Variants of a helical minibinder against a Mortierellaceae velvet domain protein

The starting design was a 70-residue minibinder whose three helices lay against strands and loops of a velvet domain-containing protein from Mortierellaceae. All structures and binding effects described here, however reasonable they look, were computed rather than measured.

Target sequence, possibly one domain of the protein: MTNSYDHPGRTYELSMEQDPIHARMCGFGEKDRRPIDPPPIVRLTVREADGTPVDLNIPGSVNVSRCMVMADIYSADQQTPCALVANPSTTTQVPAAASAVQTIGDSTMSVLNLAVPTPVASRNLTGSTGASGDLLRDLAGNLGIFFAFPDLSVRTEGTYTLKFSFTMLPEPPMMTSSVYATIFSQPFEIYPAKRFPGMNKSTALSKKLFDQGVRIPLRKETRVGRAKQLVQTEIDPDEEGEKDED

Starting binder sequence: MSPAEREYLAYLYRLRANARAALAAEPGNDDIQERLAFHEFSVKFVKRYIARAAREGTPNDESFLQWFLG

Predicted complex (target, then binder):
Amino acid sequence: MTNSYDHPGRTYELSMEQDPIHARMCGFGEKDRRPIDPPPIVRLTVREADGTPVDLNIPGSVNVSRCMVMADIYSADQQTPCALVANPSTTTQVPAAASAVQTIGDSTMSVLNLAVPTPVASRNLTGSTGASGDLLRDLAGNLGIFFAFPDLSVRTEGTYTLKFSFTMLPEPPMMTSSVYATIFSQPFEIYPAKRFPGMNKSTALSKKLFDQGVRIPLRKETRVGRAKQLVQTEIDPDEEGEKDED
Amino acid sequence: MSPAEREYLAYLYRLRANARAALAAEPGNDDIQERLAFHEFSVKFVKRYIARAAREGTPNDESFLQWFLG
């Protein structure tokens, strides 16, 4: 078994090749998908220890299938995670059946928390929040390692950034993983339906990656377009989660 | 599914289980939550790869681990 993971001294850097601009909020419906427009596209640059870029024209120079980027959602100023939101339809009142006892100085006081609403948190960023790398050509024809996020949606309105974290699939005997690089997108806006300015047609980069086999739905805007009638590639059904049965 | 594929999935399941246990011990730890999310993704990705390869036949003569490691 050959381990090609050992390239000590290599450095990794992420860049945003396509920033999110806006989306319509998707709310808390299971089937209501409102993908971020345009789909975010991240690029990985790998450099050798001496700082020179790895020559991607050499087959196997980077094991791209092990390269993974995870997305998470943050406040516009990048300081506050916005990963969880309260779902009004699943918020329940859960009475605290047990008393808590707290000692203050020389006294013990019971703290009873009855009938307090306890919000049930939901993931604010939905869709496929992880992507594996693809070795593809950019608009200039140069090879790059790309990660596309074509189906991300955000439940609640607001201004956010996306944080992308690069890691690699682990191999034995590793018992943990490392984040080798991160980047934040530009801020983008999630609108309620009545204020959403509409989806733009697909960018040249999205079309370029689609032509190379990337599963990016394309939108050809007809000025009155409907998503069901657009010429686009559906998300591969194999991307649906399987039950995890151990 | 081949024995090598089963063994690698078992390894990923252990990493996920360890992350789940760690998060239960420290709820709200952002680093542990990020680690768990990565292991959840890794399991799903590898299972999809194995399922696709089984439907379409063997992608090549190399073992799954040789393909995966490089």

On binder helix 1, Tyr8, Tyr11, Leu12 and Leu15 lined the target's proline-rich loop from Pro170 to Met175. Helix 2 laid Phe38, Phe41 and Phe45 across the target strands around Met68 and Met70. From helix 3, Phe68 reached target Leu169, and the backbone of Leu69 hydrogen-bonded to target Asn63. Each design was made from the current lead, initially this binder, and compared with it.

Tyr8→Leu was predicted to bind far more weakly. The tyrosine had rested against target Pro172 and hydrogen-bonded to the backbone of Pro170. Leucine has neither the ring nor the hydroxyl, which may explain the loss, although the variant could not be placed reliably on the target.

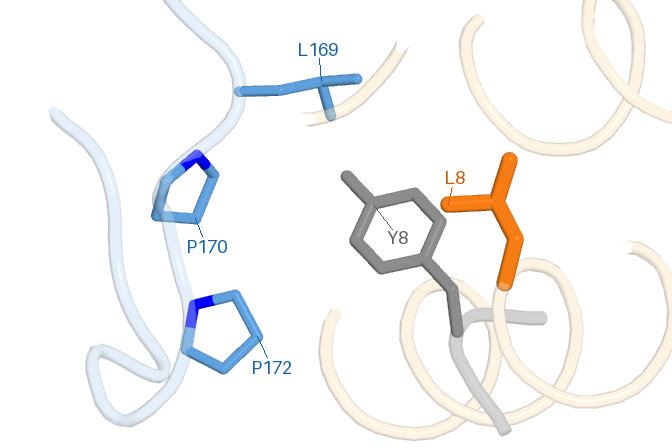
Tyr8→Leu, with the old side chain in gray, the new one in orange, and target Leu169, Pro170 and Pro172 in blue. Only one of the repeated predictions is pictured each time, with dashes for its possible hydrogen bonds; the text counts only contacts that most of the models share.

Tyr8→Ile + Leu65→Ala also gave far weaker predicted binding, with no dependable binding geometry. Isoleucine could not supply the tyrosine's hydrogen bond either. Binder Leu65 had no lasting target contact, though shortening it might have loosened helix 3. The two effects could not be separated.

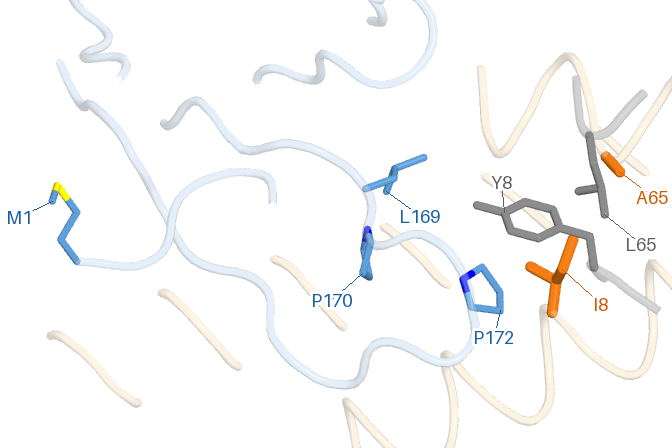
Tyr8→Ile + Leu65→Ala, with target Met1, Leu169, Pro170 and Pro172.

With Tyr11→Leu + Leu15→Trp, the binder was predicted to bind far more weakly, and its position became uncertain. Tyr11 had lain along the target loop, hydrogen-bonding to the backbones of Glu171 and Met174, while Leu15 had met target Pro170 and Met175. Lost hydrogen bonds, crowding by the large indole, or both could have been responsible.

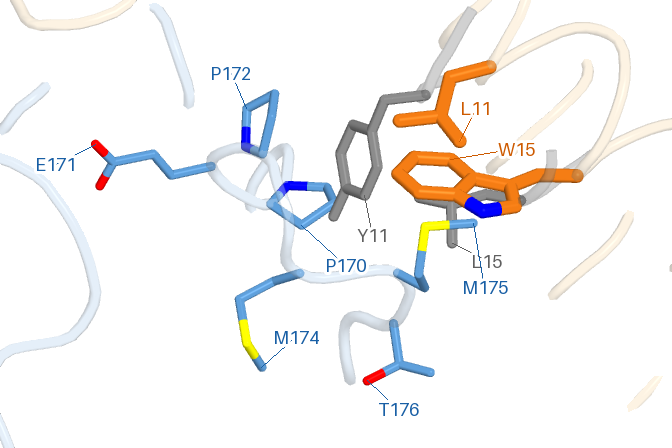
Tyr11→Leu + Leu15→Trp beside target Pro170, Glu171, Pro172, Met174 and Met175.

Phe38→Ile + Leu69→Tyr was predicted to bind far more tightly and became the current lead. Ile38 kept the phenylalanine's contacts with target Met70, Thr167 and Ser177, but exchanged Met68 and Pro170 for Ser178 and Val179. Tyr69 retained the backbone hydrogen bond to target Asn63 and also leaned against target Glu171, hydrogen-bonding to it. Elsewhere, binder Glu34 reached target Val179, binder Arg35 met target Thr176, and binder Arg48 formed a salt bridge with target Glu239. A compact branched residue may have fitted the strands better, and tyrosine offered a polar group that leucine lacked, but neither mutation was tested alone.

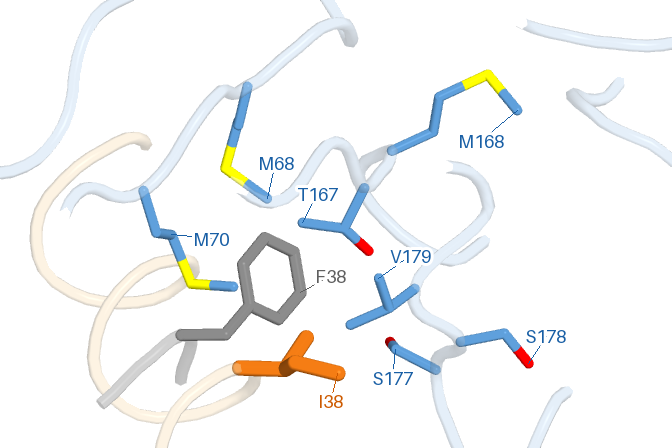
Phe38→Ile among target Met68, Met70, Thr167, Ser177, Ser178 and Val179.

Asn18→Ile left predicted binding about the same and was not kept. Both side chains only grazed target Met175, so the added hydrophobic surface probably had little to cover. The new contacts of binder Arg35 and Arg48 disappeared without evident cost, suggesting that they contributed little.

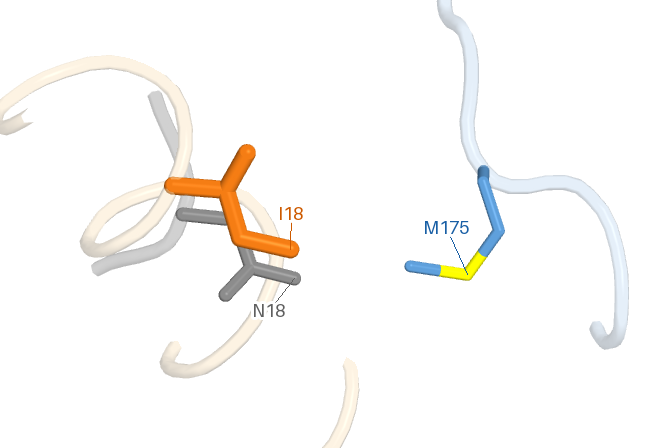
Asn18→Ile near target Met175.

Predicted binding was far weaker with Phe68→Pro. The ring had contacted target Arg66, Leu169 and Glu171, and its backbone had hydrogen-bonded to target Asn63. Proline merely brushed Glu171. Neighbouring binder Trp67 lost its hold on target Ser65 and Leu169, which met binder Ser63 and Phe64 instead. Proline lacks a backbone NH and tends to break helices, so it probably disturbed the end of helix 3 as well as removing the aromatic surface.

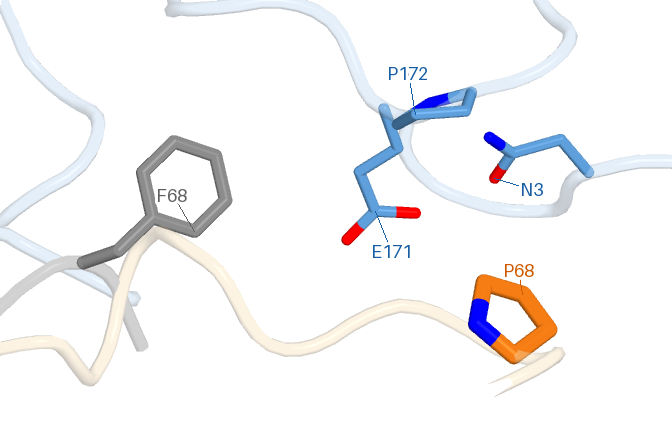
Phe68→Pro, with the old binder laid onto the new pose, near target Asn3, Glu171 and Pro172.

On its own, Tyr11→Leu was predicted to bind more tightly, and it was carried forward. Leu11 gave up the tyrosine's loop contacts, hydrogen bonds included, and settled against target Met175. Binder Tyr8 also gained Met175, and binder Phe68 reached target Pro172. The smaller residue may have let the loop fit more closely against these rings. This pointed to Trp15 as the likelier problem in the earlier pair, although that design had a different parent.

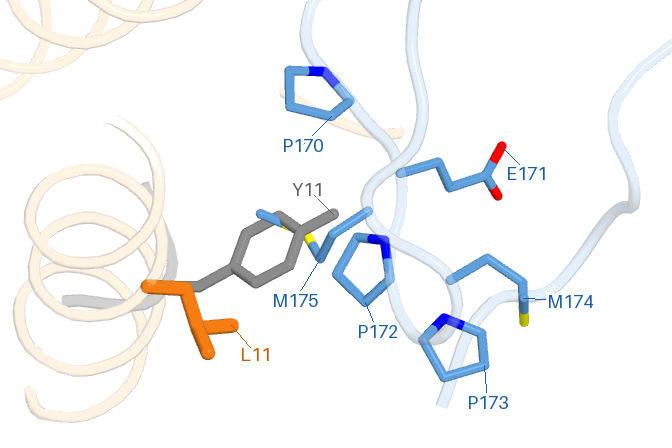
Tyr11→Leu along target residues Pro170 to Met175.

The Asp30→Leu design was predicted to bind more weakly. The aspartate had no persistent target contact, and leucine only skimmed target Pro81. Further along helix 2, Ile38 lost target Ser177 and Ser178, while Phe41 traded target Thr129 for Met68. Aspartate often stabilizes the start of a helix, so the effect may have been indirect, but the contacts gave no clear explanation.

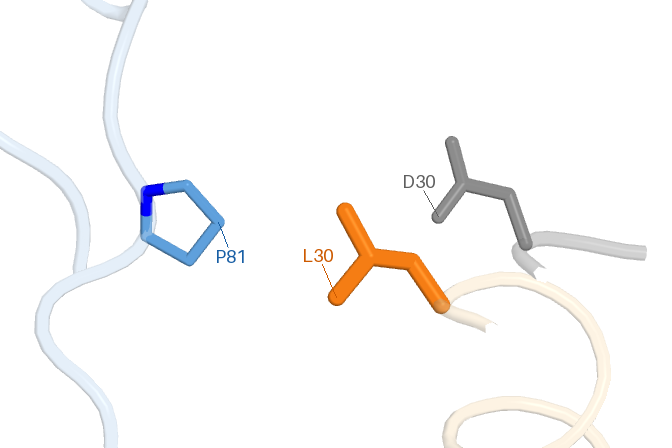
Asp30→Leu near target Pro81.

Leu12→Val made little difference to predicted binding, and the current lead stayed. Leucine had rested on target Pro170, whereas the shorter valine made only glancing contact with target Met175. The Pro170 contact from this position therefore seemed dispensable, at least with a small nonpolar replacement.

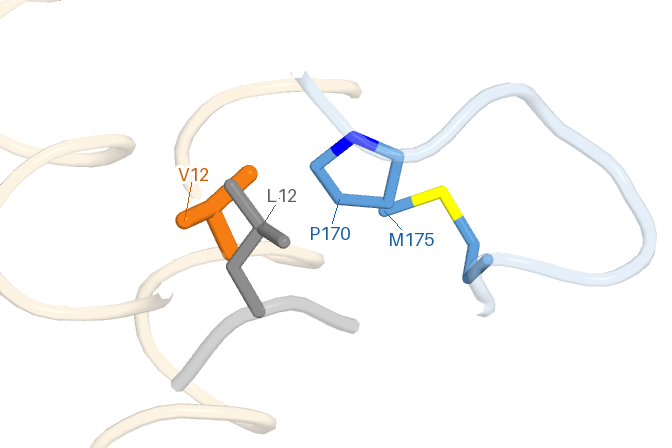
Leu12→Val with target Pro170 and Met175.

Leu12→Trp + Ile38→Asn was predicted to bind far more weakly and yielded no trustworthy complex. Tryptophan may have been too large for the leucine's place beside target Pro170. Asparagine put a polar amide where isoleucine had met target Thr167, Ser177 and Ser178, and burying an amide is costly unless it finds hydrogen-bond partners. Either mutation could have caused the loss.

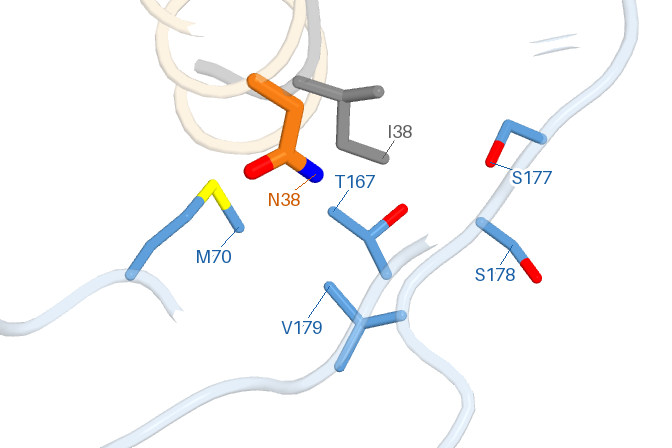
Ile38→Asn, with the variant laid onto the earlier design's pose, among target Met70, Thr167, Ser177, Ser178 and Val179.

For Leu12→Glu + Ser42→Met, predicted binding was again far weaker, and no reliable placement emerged. Glutamate brought a charge to a position that had faced the nonpolar ring of target Pro170. Binder Ser42 had sat just within reach of target Met68, Leu169 and Pro170, where methionine may have lacked room. Their separate effects remained unknown.

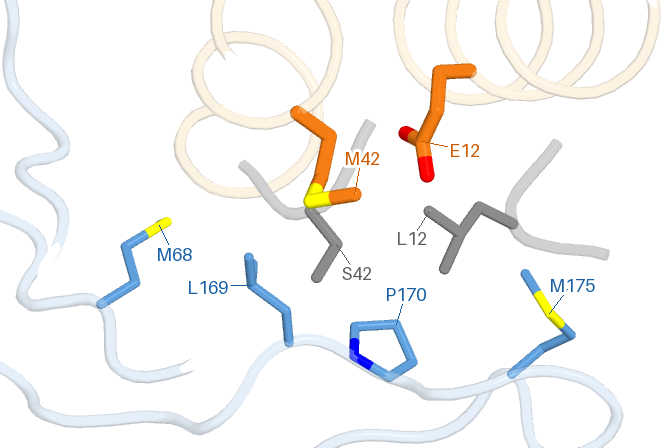
Leu12→Glu + Ser42→Met, with target Met68, Leu169, Pro170 and Met175.

Leu15→Ile + Phe68→Val was predicted to bind far more weakly, and the binder shifted on the target. Ile15 kept target Met175 and added Pro170. Val68, however, lost the backbone hydrogen bond to target Asn63 and the ring's contacts with Leu169, Glu171 and Pro172, scarcely reaching Asn63 and Arg66. Together with the proline result, this suggested that losing Phe68 was the main cost, though the pair did not isolate it.

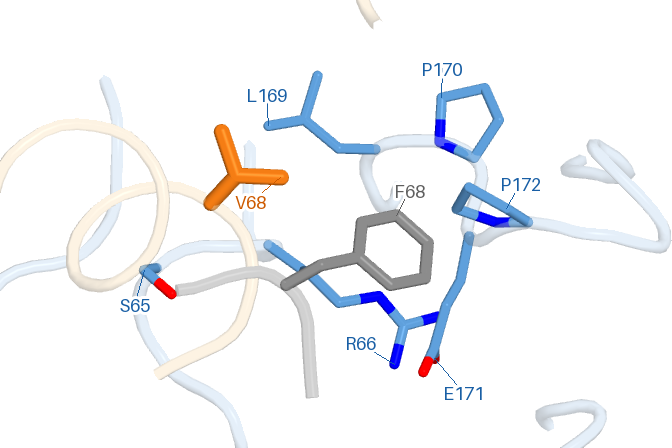
Phe68→Val beside target Ser65, Arg66 and Leu169 to Pro172.

Tyr8→Met weakened predicted binding. Methionine still lay against target Pro172 but lost Met175 and the hydrogen bond to the Pro170 backbone. Binder Val46 and Trp67 also parted from target Leu169. A long, flexible side chain seemed to replace some of the tyrosine's packing, but it could not stand in for the hydroxyl.

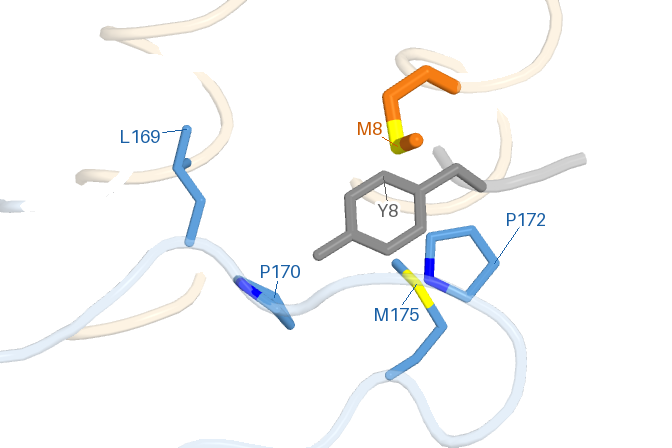
Tyr8→Met with target Leu169, Pro170, Pro172 and Met175.

With Phe45→His, the binder was predicted to bind more tightly, and this design became the current lead. Histidine kept target Met68 and Ser132, exchanged Gly130 and Ala131 for Leu169, and hydrogen-bonded to the backbone of target Ser65. Binder Phe41 picked up target Met68 and Ala131, while binder Ile38 lost target Ser177 and Ser178, and binder Glu34 lost target Val179. The imidazole probably suited this strand edge because it preserved a flat ring while satisfying a polar backbone group.

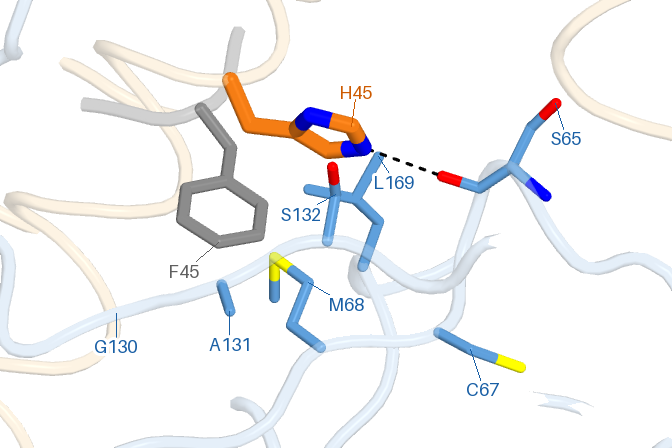
Phe45→His among target Ser65, Met68, Gly130, Ala131, Ser132 and Leu169.

Arg16→Glu was predicted to bind about as tightly as the current lead and was not retained. Neither residue held a steady contact with the target, which probably explained why a charge reversal on helix 1 was tolerated here.

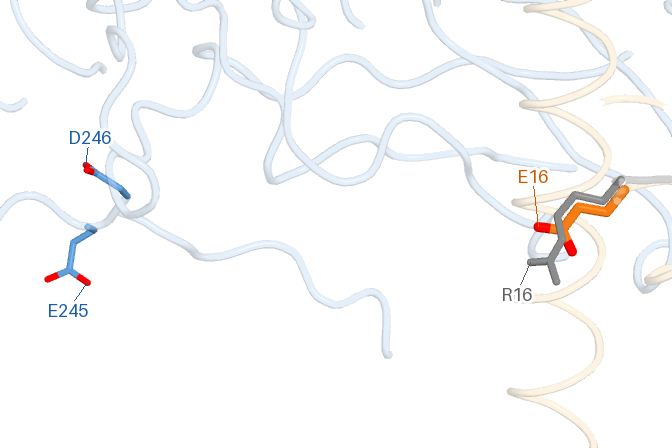
Arg16→Glu with target Glu245 and Asp246.

Predicted binding was also essentially unchanged by Lys44→Arg, so lysine stayed. The mutation preserved the positive charge on helix 2, and neither side chain engaged the target consistently.

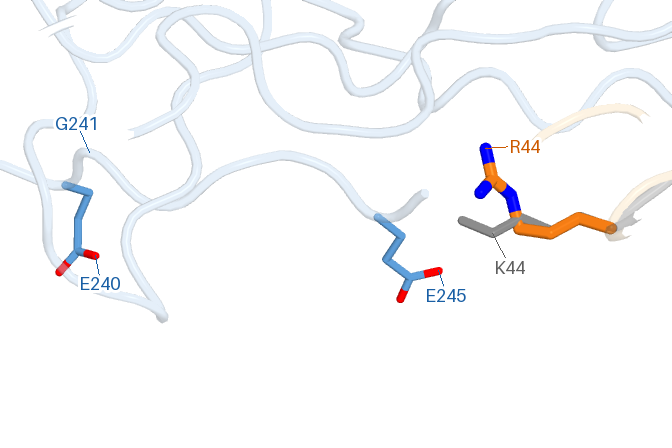
Lys44→Arg with target Glu240, Gly241 and Glu245.

Phe41→Leu + Tyr69→Glu roughly matched the current lead in predicted binding and was not adopted. Leu41 kept target Met68, Met70 and Gly130 but lost Ala131. Glu69 gave up the tyrosine's contacts with target Tyr5 and Glu171 and made a backbone hydrogen bond to Asn63. Meanwhile, binder Glu34, Ala37 and Ile38 gained target Val179, Met70 and Ser177, respectively. Neither ring appeared essential, although the new helix 2 contacts may have offset a loss.

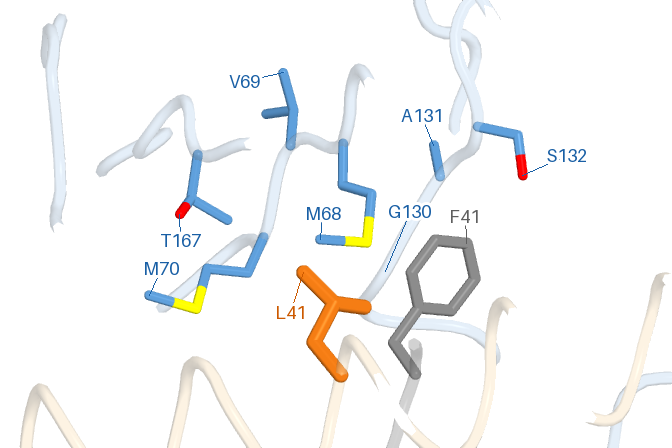
Phe41→Leu among target Met68, Met70, Gly130, Ala131 and Thr167.

Tyr8→Lys + Tyr13→Arg was predicted to bind far more weakly. Lys8 made no lasting contact in place of the tyrosine's hold on target Pro170 and Pro172, and binder position 13 had none before or after. The binder shifted, with Trp67 losing a hydrogen bond to target Ser65 and Phe68 leaving target Arg66 and Glu171. The other position 8 variants made the loss of Tyr8 the likelier cause, though Arg13 may have contributed.

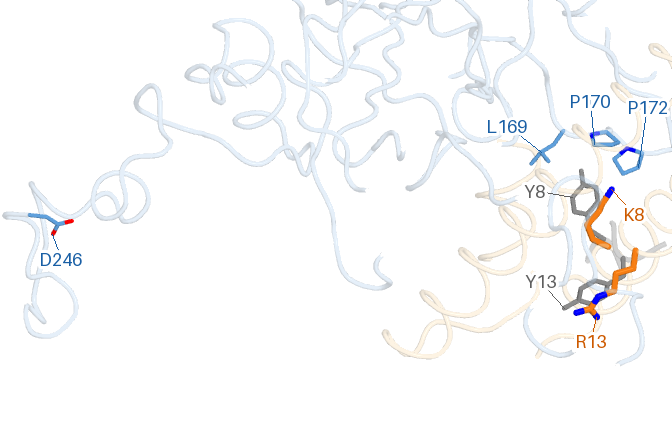
Tyr8→Lys + Tyr13→Arg, with target Leu169, Pro170, Pro172 and Asp246.

The best design overall carried Tyr11→Leu + Phe38→Ile + Phe45→His + Leu69→Tyr. It was predicted to bind far more tightly than the starting design, and its interface was modelled with confidence.

Final binder sequence: MSPAEREYLALLYRLRANARAALAAEPGNDDIQERLAIHEFSVKHVKRYIARAAREGTPNDESFLQWFYG

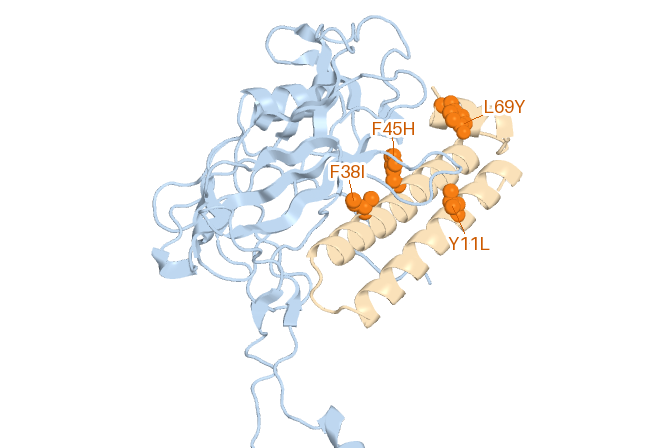
The whole final complex, with the target in pale blue, the binder in pale orange, and side chains that differ from the start as orange spheres.

The predictions favored a binder that held the target's Leu169 to Pro172 loop between aromatic residues. Binder position 8 did best as tyrosine, with its ring against target Pro172 and a hydrogen bond to the Pro170 backbone. Position 68 did best as phenylalanine, bridging target Arg66 and the loop, while neighbouring Trp67 held target Ser65 and Leu169. Leucine was preferred to tyrosine at binder position 11, and moderately sized nonpolar residues suited positions 12 and 15.

Over the target strands, the predictions favored histidine at binder position 45, where it could both pack and hydrogen-bond, and a hydrophobic residue at 41. Isoleucine at 38 was favored together with tyrosine at 69, though glutamate at 69 was tolerated alongside leucine at 41. The mutations at binder positions 16, 18 and 44 offered no gain, whereas Asp30 was worth keeping. The clearest things to avoid were replacing Tyr8 or Phe68. On the less certain evidence of paired mutations, the predictions also disfavored bulky residues at 12, 15 or 42, a charge at 12, and a polar residue at 38.